Reshaping an antibody against a DUF3024 protein

The target was a DUF3024 domain-containing protein from Pseudonocardia thermophila. Its site combined charged and polar strand surfaces with two loops, one exposing arginine, tyrosine and leucine, the other glutamates.

Target sequence: MSMVLAEEVRRRVAQWCAAQVSGVERRHRQVGYTVRGEVVTIADRRAPRYPELSTSWTSEPLVQLRLEDPAAGRWVAYRPGAEEGTWEPAGRSGEDPVALLDDVLAATR

Starting antibody Fv: VH: QVQLQESGPGLVKPSQTLSLTCTVSAYSITSVHLWNWIRQHPGKGLEWIGYIVENGKTAYNPSLKSRVTISRDTSKNQFSLKLSSVTAADTAVYYCARFRHYRSALSWGQGTTLTVSS VL: DIQMTQSPSSLSASVGDRVTITCRASQNIDNDLAWYQQKPGKVPKPLIYSADNLQSGVPSRFSGSGSGTDFTLTISSLQPEDVATYFCHQDYSKLFTFGAGTKLELK

Backbone model:
Amino acid sequence: MSMVLAEEVRRRVAQWCAAQVSGVERRHRQVGYTVRGEVVTIADRRAPRYPELSTSWTSEPLVQLRLEDPAAGRWVAYRPGAEEGTWEPAGRSGEDPVALLDDVLAATR
Amino acid sequence: QVQLQESGPGLVKPSQTLSLTCTVSAYSITSVHLWNWIRQHPGKGLEWIGYIVENGKTAYNPSLKSRVTISRDTSKNQFSLKLSSVTAADTAVYYCARFRHYRSALSWGQGTTLTVSS
Amino acid sequence: DIQMTQSPSSLSASVGDRVTITCRASQNIDNDLAWYQQKPGKVPKPLIYSADNLQSGVPSRFSGSGSGTDFTLTISSLQPEDVATYFCHQDYSKLFTFGAGTKLELK
């Protein structure tokens, strides 16, 4: 049933992301996610800083979750590495990816 | 690893046009960043020249704007600086640099010295 | 347009000293100020973004403070490897400006 769990996980991650930014702030900032296979990447997205120059939203990585033991349903968390585009273990894992997001981000604040 | 490398002539005569190229490896110049030219005069601080953004629009230092063009060649993953009508005052080390829109510089080239001399 | 006035232009301090470098903007720039370190013959290295956020890998003895027009870079206990020139940079405007720099030397 891993594919069914992945869809429920995606929906719960989407709700978690939406809850990170207030309604007024959402005009300029969003927390987004992407899913590729069994990897969920969370990013801080911001409106173009100089809108007369660029219409593109920026994206800065926040945390990545990887389902490393699908049979056990165990997710492992990663934070951005020192080198851009790299990831390093956050030292946290668990069966509930949303609870893991809260845990990792609270630990880094 | 993202690398930026400046290339250009090293020596230019007064009244000519300086032309420098920044070659970017391991990262696309169409990514959402600010692709900068910055110079440093001998024994002085940093002077921002301008940048080109991911969609090809530019912003220039007002004091240099009439002489500056920044352009790009996305097929070669390069962006370039042209500075016209140079004088000895344009002698400097020229850097290309990749800046985030919100979190300052990420990557600098090693710099290339340009001397304006007759 | 936005002028960044950095002070002092140079200073000497001893290992272990608390060092304070200031940067003043000619208008409000919110917290859109960064600090850079440049050692002789090297490229500038980012230290702080958005006035008080330490870049990854920067020692915790570095800190930034301020908002609006007055900003401070502090080194809590100077180390020999901190000898460098320090620059502030505003990105509040799409038209970037740098401060003139502060050259920090050991006594």
């Amino acid at each position: 049933m891993s594919m069914v769990l992945a869809e429920e996980v995606r929906r719960r991650v989407a709700q978690w992301c939406a809850a990170q930014v207030s309604g007024v702030e959402r005009r300029h900032r969003q927390v987004g996610y992407t899913v590729r296979g069994e990897v969920v990447t969370i990013a801080d997205r911001r409106a173009p800083r100089y809108p007369e120059l660029s219409t593109s939203w920026t994206s800065e990585p926040l945390v990545q979750l990887r389902l490393e033991d699908p049979a056990a349903g165990r997710w492992v968390a990663y934070r951005p590495g020192a080198e851009e585009g790299t990831w390093e273990p956050a030292g946290r894992s668990g069966e509930d990816p949303v609870a893991l997001l809260d845990d990792v981000l609270a630990a880094t604040r | 690893q993202v690398q930026l490398q400046e290339s250009g002539p090293g020596l230019v005569k007064p009244s000519q046009t300086l032309s420098l190229t920044c070659t970017v490896s391991a990262y696309s110049i169409t990514s959402v960043h600010l692709w900068n030219w910055i110079r440093q005069h001998p024994g002085k601080g940093l002077e921002w020249i301008g940048y080109i953004v991911e969609n090809g629009k530019t912003a220039y230092n007002p004091s240099l704007k009439s002489r500056v063009t920044i352009s790009r060649d996305t097929s070669k993953n390069q962006f370039s600086l042209k500075l016209s009508s140079v004088t000895a005052a344009d002698t400097a080390v020229y850097y290309c640099a990749r800046f985030r829109h919100y979190r300052s510089a990420l990557s600098w080239g090693q710099g290339t010295t340009l001397t304006v001399s007759s | 347009d936005i002028q960044m006035t950095q002070s002092p232009s140079s200073l000497s301090a001893s290992v272990g000293d608390r060092v304070t470098i200031t940067c003043r903007a000619s208008q409000n720039i919110d917290n859109d100020l960064a600090w850079y370190q440049q050692k002789p013959g090297k490229v500038p290295k980012p230290l702080i973004y958005s006035a008080d956020n330490l870049q990854s890998g920067v020692p915790s003895r570095f800190s930034g403070s301020g908002s609006g027009t007055d900003f401070t870079l502090t080194i809590s206990s100077l180390q020999p490897e901190d000898v460098a020139t320090y620059f502030c940079h505003q990105d509040y405007s799409k038209l970037f400006t740098f401060g003139a720099g502060t050259k920090l030397e050991l006594k």

Structures and outcomes alike were computed, and nothing was measured in an assay. Numbering runs sequentially along each chain, and residues without a heavy-chain or light-chain label are the target's. Each design was built from the best one so far, the parent sequence.

1. Heavy-chain Tyr102→Asp removed a ring that touched Arg46, Ala47, Arg49 and Thr58, while light-chain Asp91→Trp and Lys94→Trp removed salt bridges to Arg49 and Glu52, respectively. This variant was predicted to be a far weaker binder than the parent sequence. It could not be placed reliably on the target, so no contacts explained the loss.

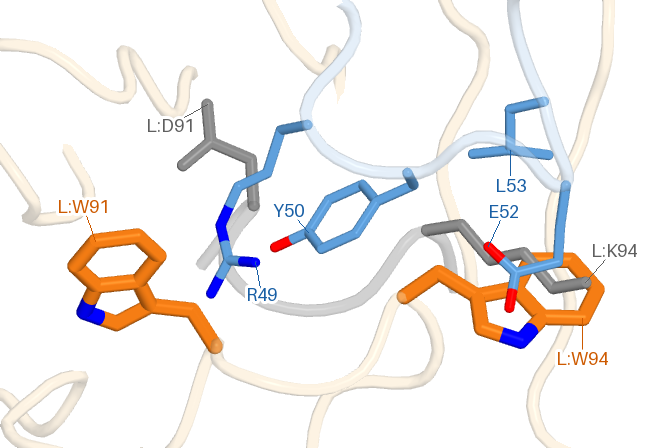
Light-chain Lys94→Trp and Asp91→Trp, old side chains gray and new ones orange, with target Arg49, Tyr50, Glu52 and Leu53 in blue. In every panel, a dashed line is a polar contact in that particular model; the discussion ignores those that don't recur across predictions.

2. Light-chain Asp91→Ser replaced a salt-bridge partner of Arg49, alongside heavy-chain Ser31→Asn and light-chain Asp30→Gly at positions without lasting contacts. The modelled complex held about as tightly as the parent's, and the swaps were dropped. The new serine hydrogen-bonded to Arg49 and kept the backbone bonds to Arg49 and Tyr50, suggesting that the charge here was dispensable.

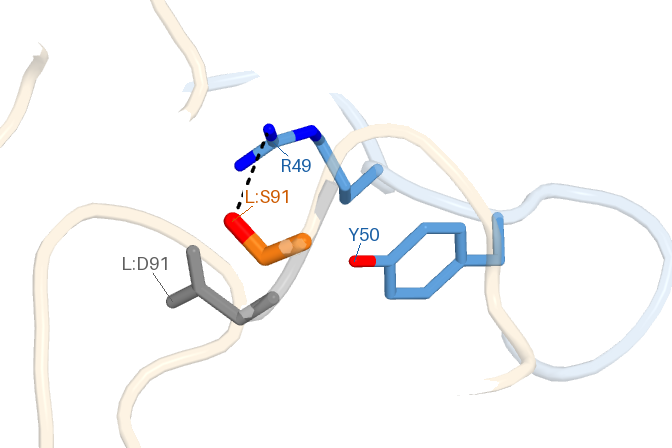
Light-chain Asp91→Ser beside target Arg49 and Tyr50.

3. Heavy-chain Tyr102→Phe altered the residue bonded to Ala47's backbone, while light-chain Tyr92→Leu and Ser93→Gly changed residues that grazed Tyr50. Binding was expected to be neither stronger nor weaker, so the parent stayed. The phenylalanine lay against Asp44, Arg46, Thr58 and Glu60, perhaps making up for the missing hydroxyl. Light-chain Lys94 lost its salt bridge to Glu52.

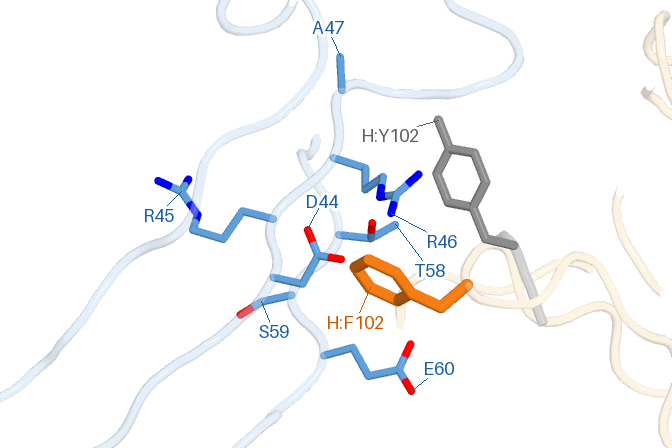
Heavy-chain Tyr102→Phe among target Asp44, Arg46, Ala47, Thr58 and Glu60.

4. Heavy-chain Glu54→Arg reversed the charge of a residue hydrogen-bonded to Ser54 and Ser56. Predicted affinity fell, and the swap was discarded. No dependable pose emerged, though arginine plausibly suited these serines poorly because its side chain cannot accept hydrogen bonds as glutamate's does.

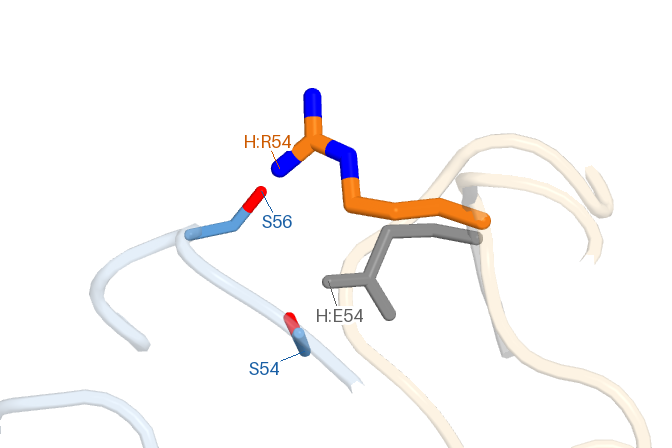
Heavy-chain Glu54→Arg, laid onto the earlier pose, near target Ser54 and Ser56.

5. Heavy-chain His101→Glu changed a residue that rested on Thr58 and bonded through its backbone to Arg49. Relative to the parent sequence, it was predicted to bind better, and it became the new parent. The glutamate hydrogen-bonded to Arg49's backbone and touched Tyr50, while heavy-chain Arg100 reached Ser59's backbone. An acid probably suited the positive neighborhood of Arg46 and Arg49.

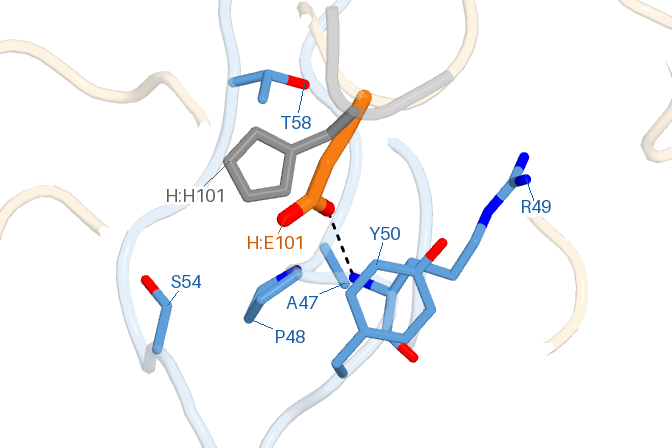
Heavy-chain His101→Glu with target Arg49, Tyr50 and Thr58.

6. Heavy-chain Glu101→Val replaced that partner of Arg49 and Tyr50, together with heavy-chain Leu106→Phe, at the edge of Glu84, and the noncontacting heavy-chain Ser31→Asn. The variant was computed to be a weaker binder and was set aside. Valine touched Arg49 but made no hydrogen bond, a plausible cause that could not be separated from the other swaps.

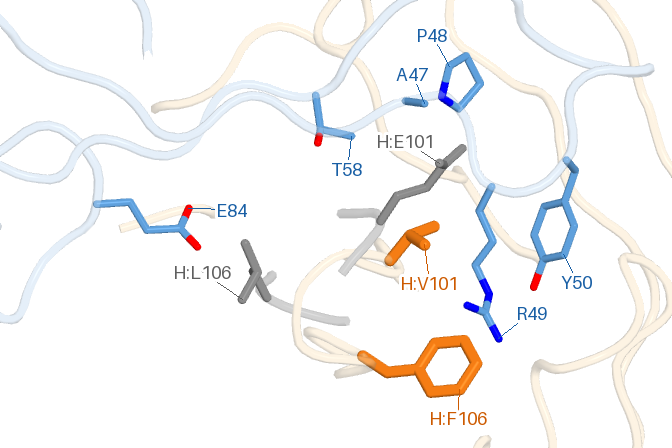
Heavy-chain Glu101→Val and Leu106→Phe with target Arg49, Tyr50 and Glu84.

7. Heavy-chain Ala26→Leu and light-chain Asn53→Ser changed residues lacking stable contacts, while light-chain Asp91→Tyr replaced an acid paired with Arg49. The modelled complex bound more tightly, and all three swaps were carried forward. In a shifted pose, the tyrosine lay against Arg49, while the leucine touched Glu83 and bonded backbone to backbone with Glu84. Heavy-chain Ser28 and Ser31 also bonded to Glu84, which lost its salt bridge to heavy-chain Arg98. Either loop could have supplied the gain.

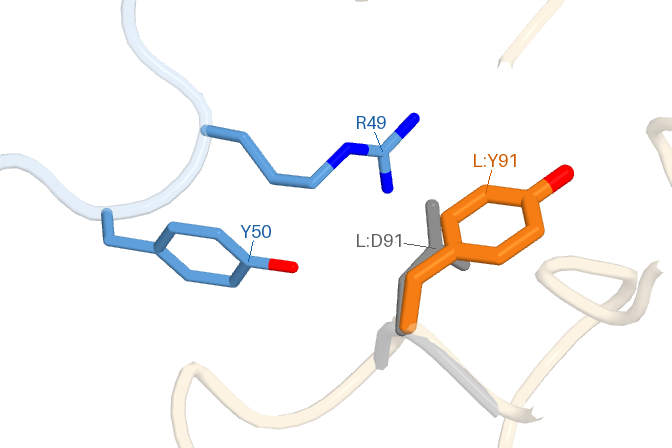
Light-chain Asp91→Tyr near target Arg49 and Tyr50, with the old binder laid onto the new pose.

8. Heavy-chain Lys57→Arg changed a contact with Glu52 and Leu53, light-chain Lys94→Glu reversed a charge paired with Glu52, and light-chain Phe96→Ile removed a ring touching Tyr50. Binding was expected to be far weaker, so none was kept. The arginine preserved its position's contacts, but the glutamate sat near the like-charged Glu52 and the isoleucine lost Tyr50. Repulsion and lost packing were both likely contributors.

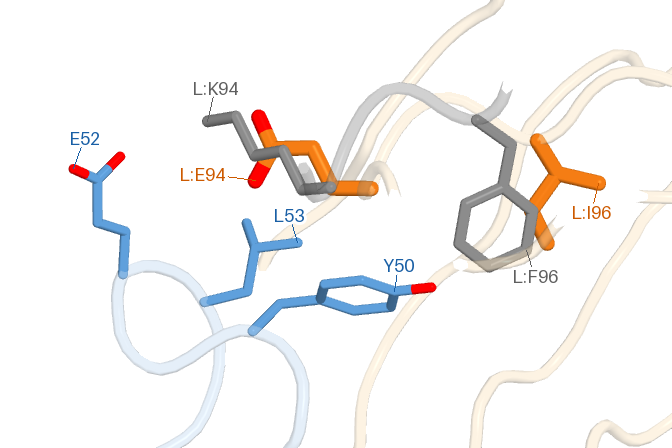
Light-chain Lys94→Glu and Phe96→Ile with target Tyr50, Glu52 and Leu53.

9. Heavy-chain Ser28→Asp altered a residue whose backbone bonded to Glu84, light-chain Asp32→Phe removed a salt bridge to Arg49, and light-chain Ser56→Ile lay outside the contacts. Predicted affinity fell sharply, and the parent stayed. The phenylalanine merely rested on Arg49, and heavy-chain positions 26, 28 and 31 released the glutamate loop, although heavy-chain arginines picked up Glu84. The missing salt bridge or an added acid near that loop may have been responsible.

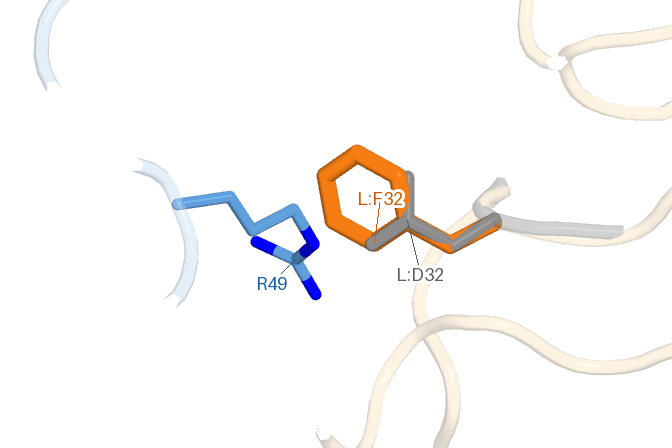
Light-chain Asp32→Phe beside target Arg49, with the old binder laid onto the new pose.

10. Light-chain Phe96→Trp enlarged a ring lying against Tyr50. Relative to the parent sequence, it was predicted to bind far worse and was dropped. Tryptophan hydrogen-bonded to Tyr50, but heavy-chain Glu101 lost its contact with Arg46 and the salt bridge it had by then formed with Arg49. The extra bulk probably disturbed its neighbors more than the new bond repaid.

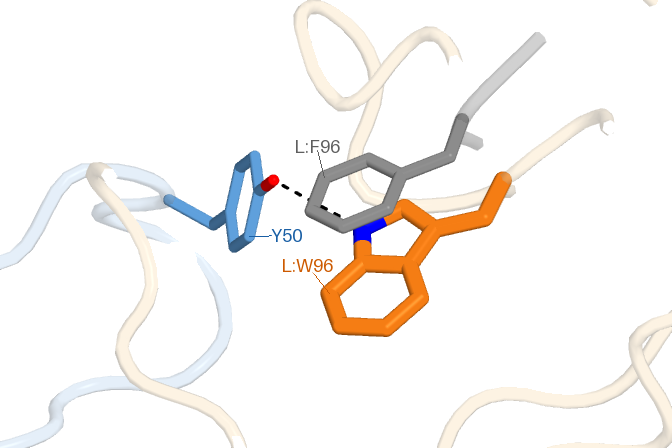
Light-chain Phe96→Trp beside target Tyr50.

11. Heavy-chain Tyr102→Trp enlarged a ring now resting on Asp44, Glu60 and Leu62. Light-chain Asp32→Tyr and Ser93→Lys changed partners of Arg49 and Tyr50, respectively. The modelled complex bound less tightly, leaving the parent in place. The tryptophan moved to Arg46, Ala47 and Arg49, the tyrosine offered Arg49 packing without charge, and the lysine only brushed Tyr50. Any of these could have mattered.

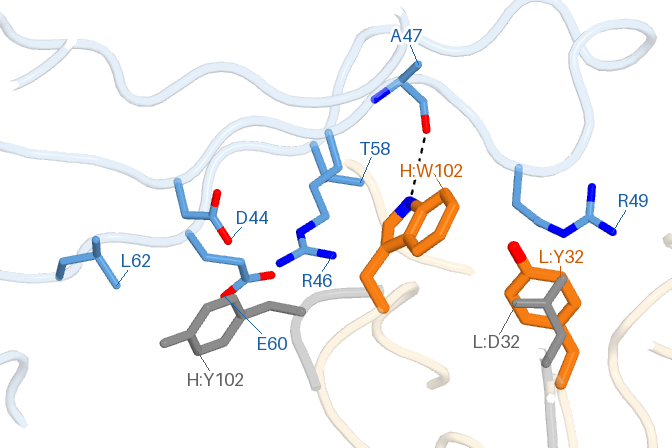
Heavy-chain Tyr102→Trp and light-chain Asp32→Tyr with target Asp44, Arg46, Arg49, Glu60 and Leu62.

12. Heavy-chain Ser31→Lys, Lys57→His and Tyr102→Trp changed contacts with Glu84, with Glu52 and Leu53, and with the strands, respectively. The variant was computed to be a far weaker binder and was discarded. The lysine touched Glu84 without a hydrogen bond, the histidine held Leu53 but not Glu52, and the tryptophan again moved toward Arg46 and Arg49. That repeat hinted at a poor fit for the larger ring, though it was never tested alone.

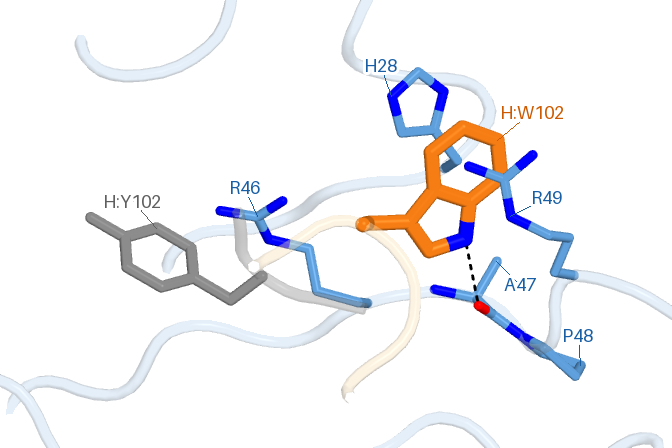
Heavy-chain Tyr102→Trp near target His28, Arg46, Ala47 and Arg49, with the old binder laid onto the new pose.

13. Heavy-chain Tyr27→Leu and light-chain Tyr91→Leu replaced rings touching Glu84 and Arg49, respectively, while heavy-chain Arg100→Ser removed a salt bridge to Glu60. Binding was expected to be stronger, and this design became the parent sequence. Both leucines kept the rings' contacts, the serine made none that lasted, and heavy-chain Leu26 gained Ala82. Smaller side chains may have eased the fit, but the contacts did not clearly explain the gain.

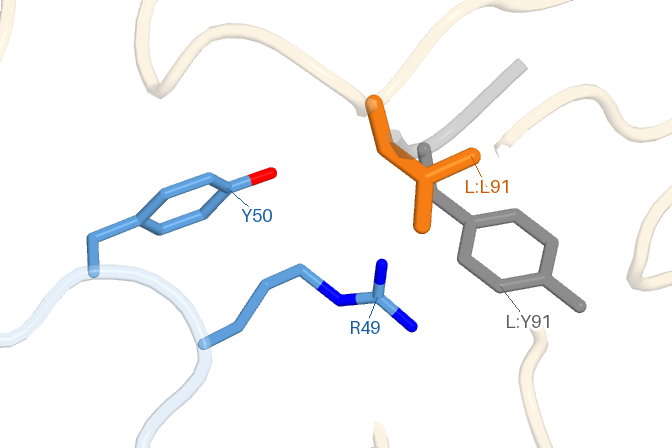
Light-chain Tyr91→Leu beside target Arg49 and Tyr50.

14. Heavy-chain Glu101→Trp removed a salt bridge to Arg49, heavy-chain Tyr102→Asn took the ring off Asp44, Glu60 and Leu62, and light-chain Leu91→Glu changed a packing partner of Arg49. Predicted affinity fell steeply, and the parent stayed. The tryptophan packed broadly, the asparagine bonded to Thr58 and the glutamate paired with Arg49, yet heavy-chain Leu26 lost Ala82 through Glu84. The losses there and on the strands apparently outweighed the new contacts.

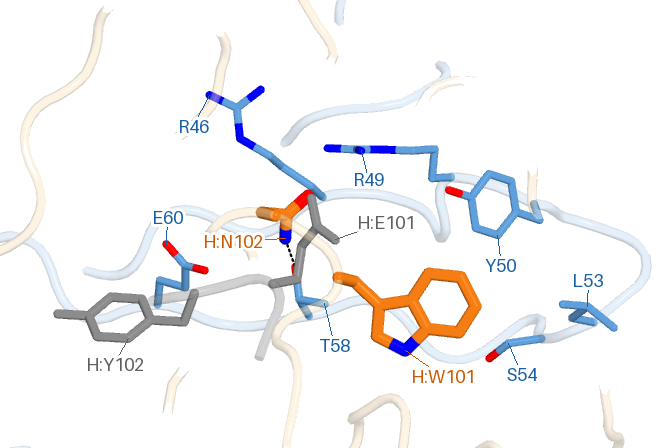
Heavy-chain Glu101→Trp and Tyr102→Asn near target Arg46, Arg49, Tyr50 and Thr58, with the old binder laid onto the new pose.

15. Light-chain Leu91→Ala shortened a side chain lying against Arg49. Relative to the parent sequence, it was predicted to bind worse and was not kept. Its backbone bonded to Arg49 and Tyr50, but the packing vanished. Alanine probably offered too little, having neither leucine's surface nor the hydrogen bond that serine had supplied.

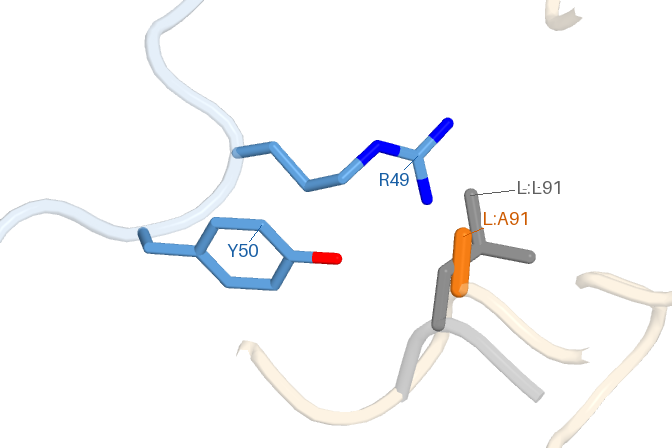
Light-chain Leu91→Ala beside target Arg49 and Tyr50.

16. Light-chain Ser93→Glu changed a residue bonded through its backbone to Tyr50. The modelled complex held about as tightly as before, so serine stayed. The bond survived, presumably because it did not involve the side chain.

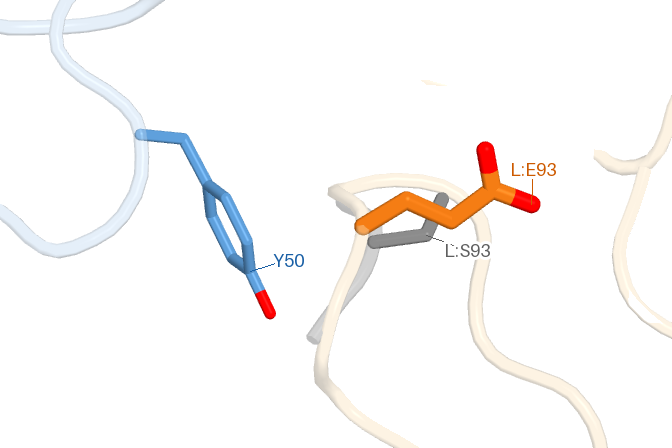
Light-chain Ser93→Glu beside target Tyr50.

17. Light-chain Tyr92→Gln replaced a ring that only skimmed Tyr50. Binding was expected to be essentially unchanged, and the parent was retained. Glutamine skimmed Tyr50 too, suggesting that this side chain contributed little.

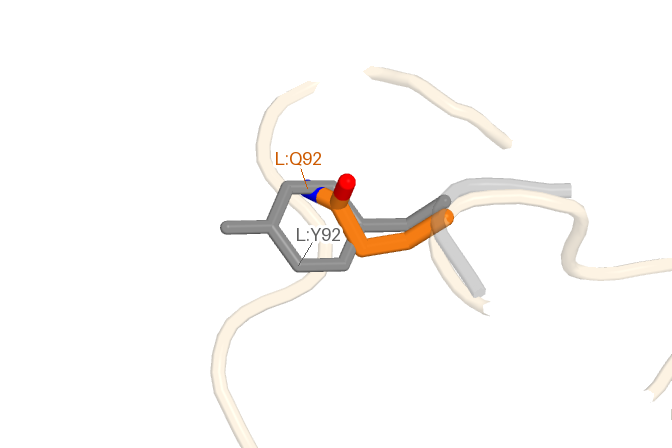
Light-chain Tyr92→Gln, with no target residue close enough to be drawn.

The best overall was design 13, predicted to bind far better than the start through a confidently modelled interface. It carried heavy-chain Ala26→Leu, Tyr27→Leu, Arg100→Ser and His101→Glu, plus light-chain Asn53→Ser and Asp91→Leu.

Final sequence: VH: QVQLQESGPGLVKPSQTLSLTCTVSLLSITSVHLWNWIRQHPGKGLEWIGYIVENGKTAYNPSLKSRVTISRDTSKNQFSLKLSSVTAADTAVYYCARFSEYRSALSWGQGTTLTVSS VL: DIQMTQSPSSLSASVGDRVTITCRASQNIDNDLAWYQQKPGKVPKPLIYSADSLQSGVPSRFSGSGSGTDFTLTISSLQPEDVATYFCHQLYSKLFTFGAGTKLELK

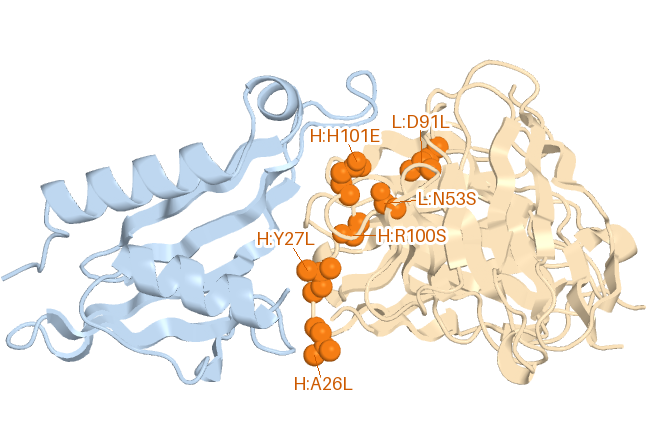
The final complex, target pale blue and binder pale orange, with side chains that differ from the start as orange spheres.

The predictions favored surrounding the target's Arg49 with both charge and packing: acids at heavy-chain 101 and light-chain 32, and a substantial hydrophobic side chain such as leucine at light-chain 91. They favored light-chain Phe96 against Tyr50, and tyrosine at heavy-chain 102 over Asp44, Glu60 and Leu62, where phenylalanine also seemed tolerable. Heavy-chain Leu26, Leu27, Ser28 and Ser31 held the Ala82 to Glu84 loop with uncharged side chains and backbone bonds. Heavy-chain Glu54 bonded to Ser54, while heavy-chain Tyr51 and Lys57 and light-chain Lys94 covered Leu53. Light-chain positions 92 and 93 left room for variation.

The clearest things to avoid, each predicted to weaken binding on its own, were tryptophan at light-chain 96, alanine at light-chain 91 and arginine at heavy-chain 54. With less certainty, the combined swaps argued against an acid facing Glu52, a ring in place of light-chain Asp32, tryptophan or small polar residues at heavy-chain 102, and changes that pulled heavy-chain Leu26 away from the target's glutamate loop.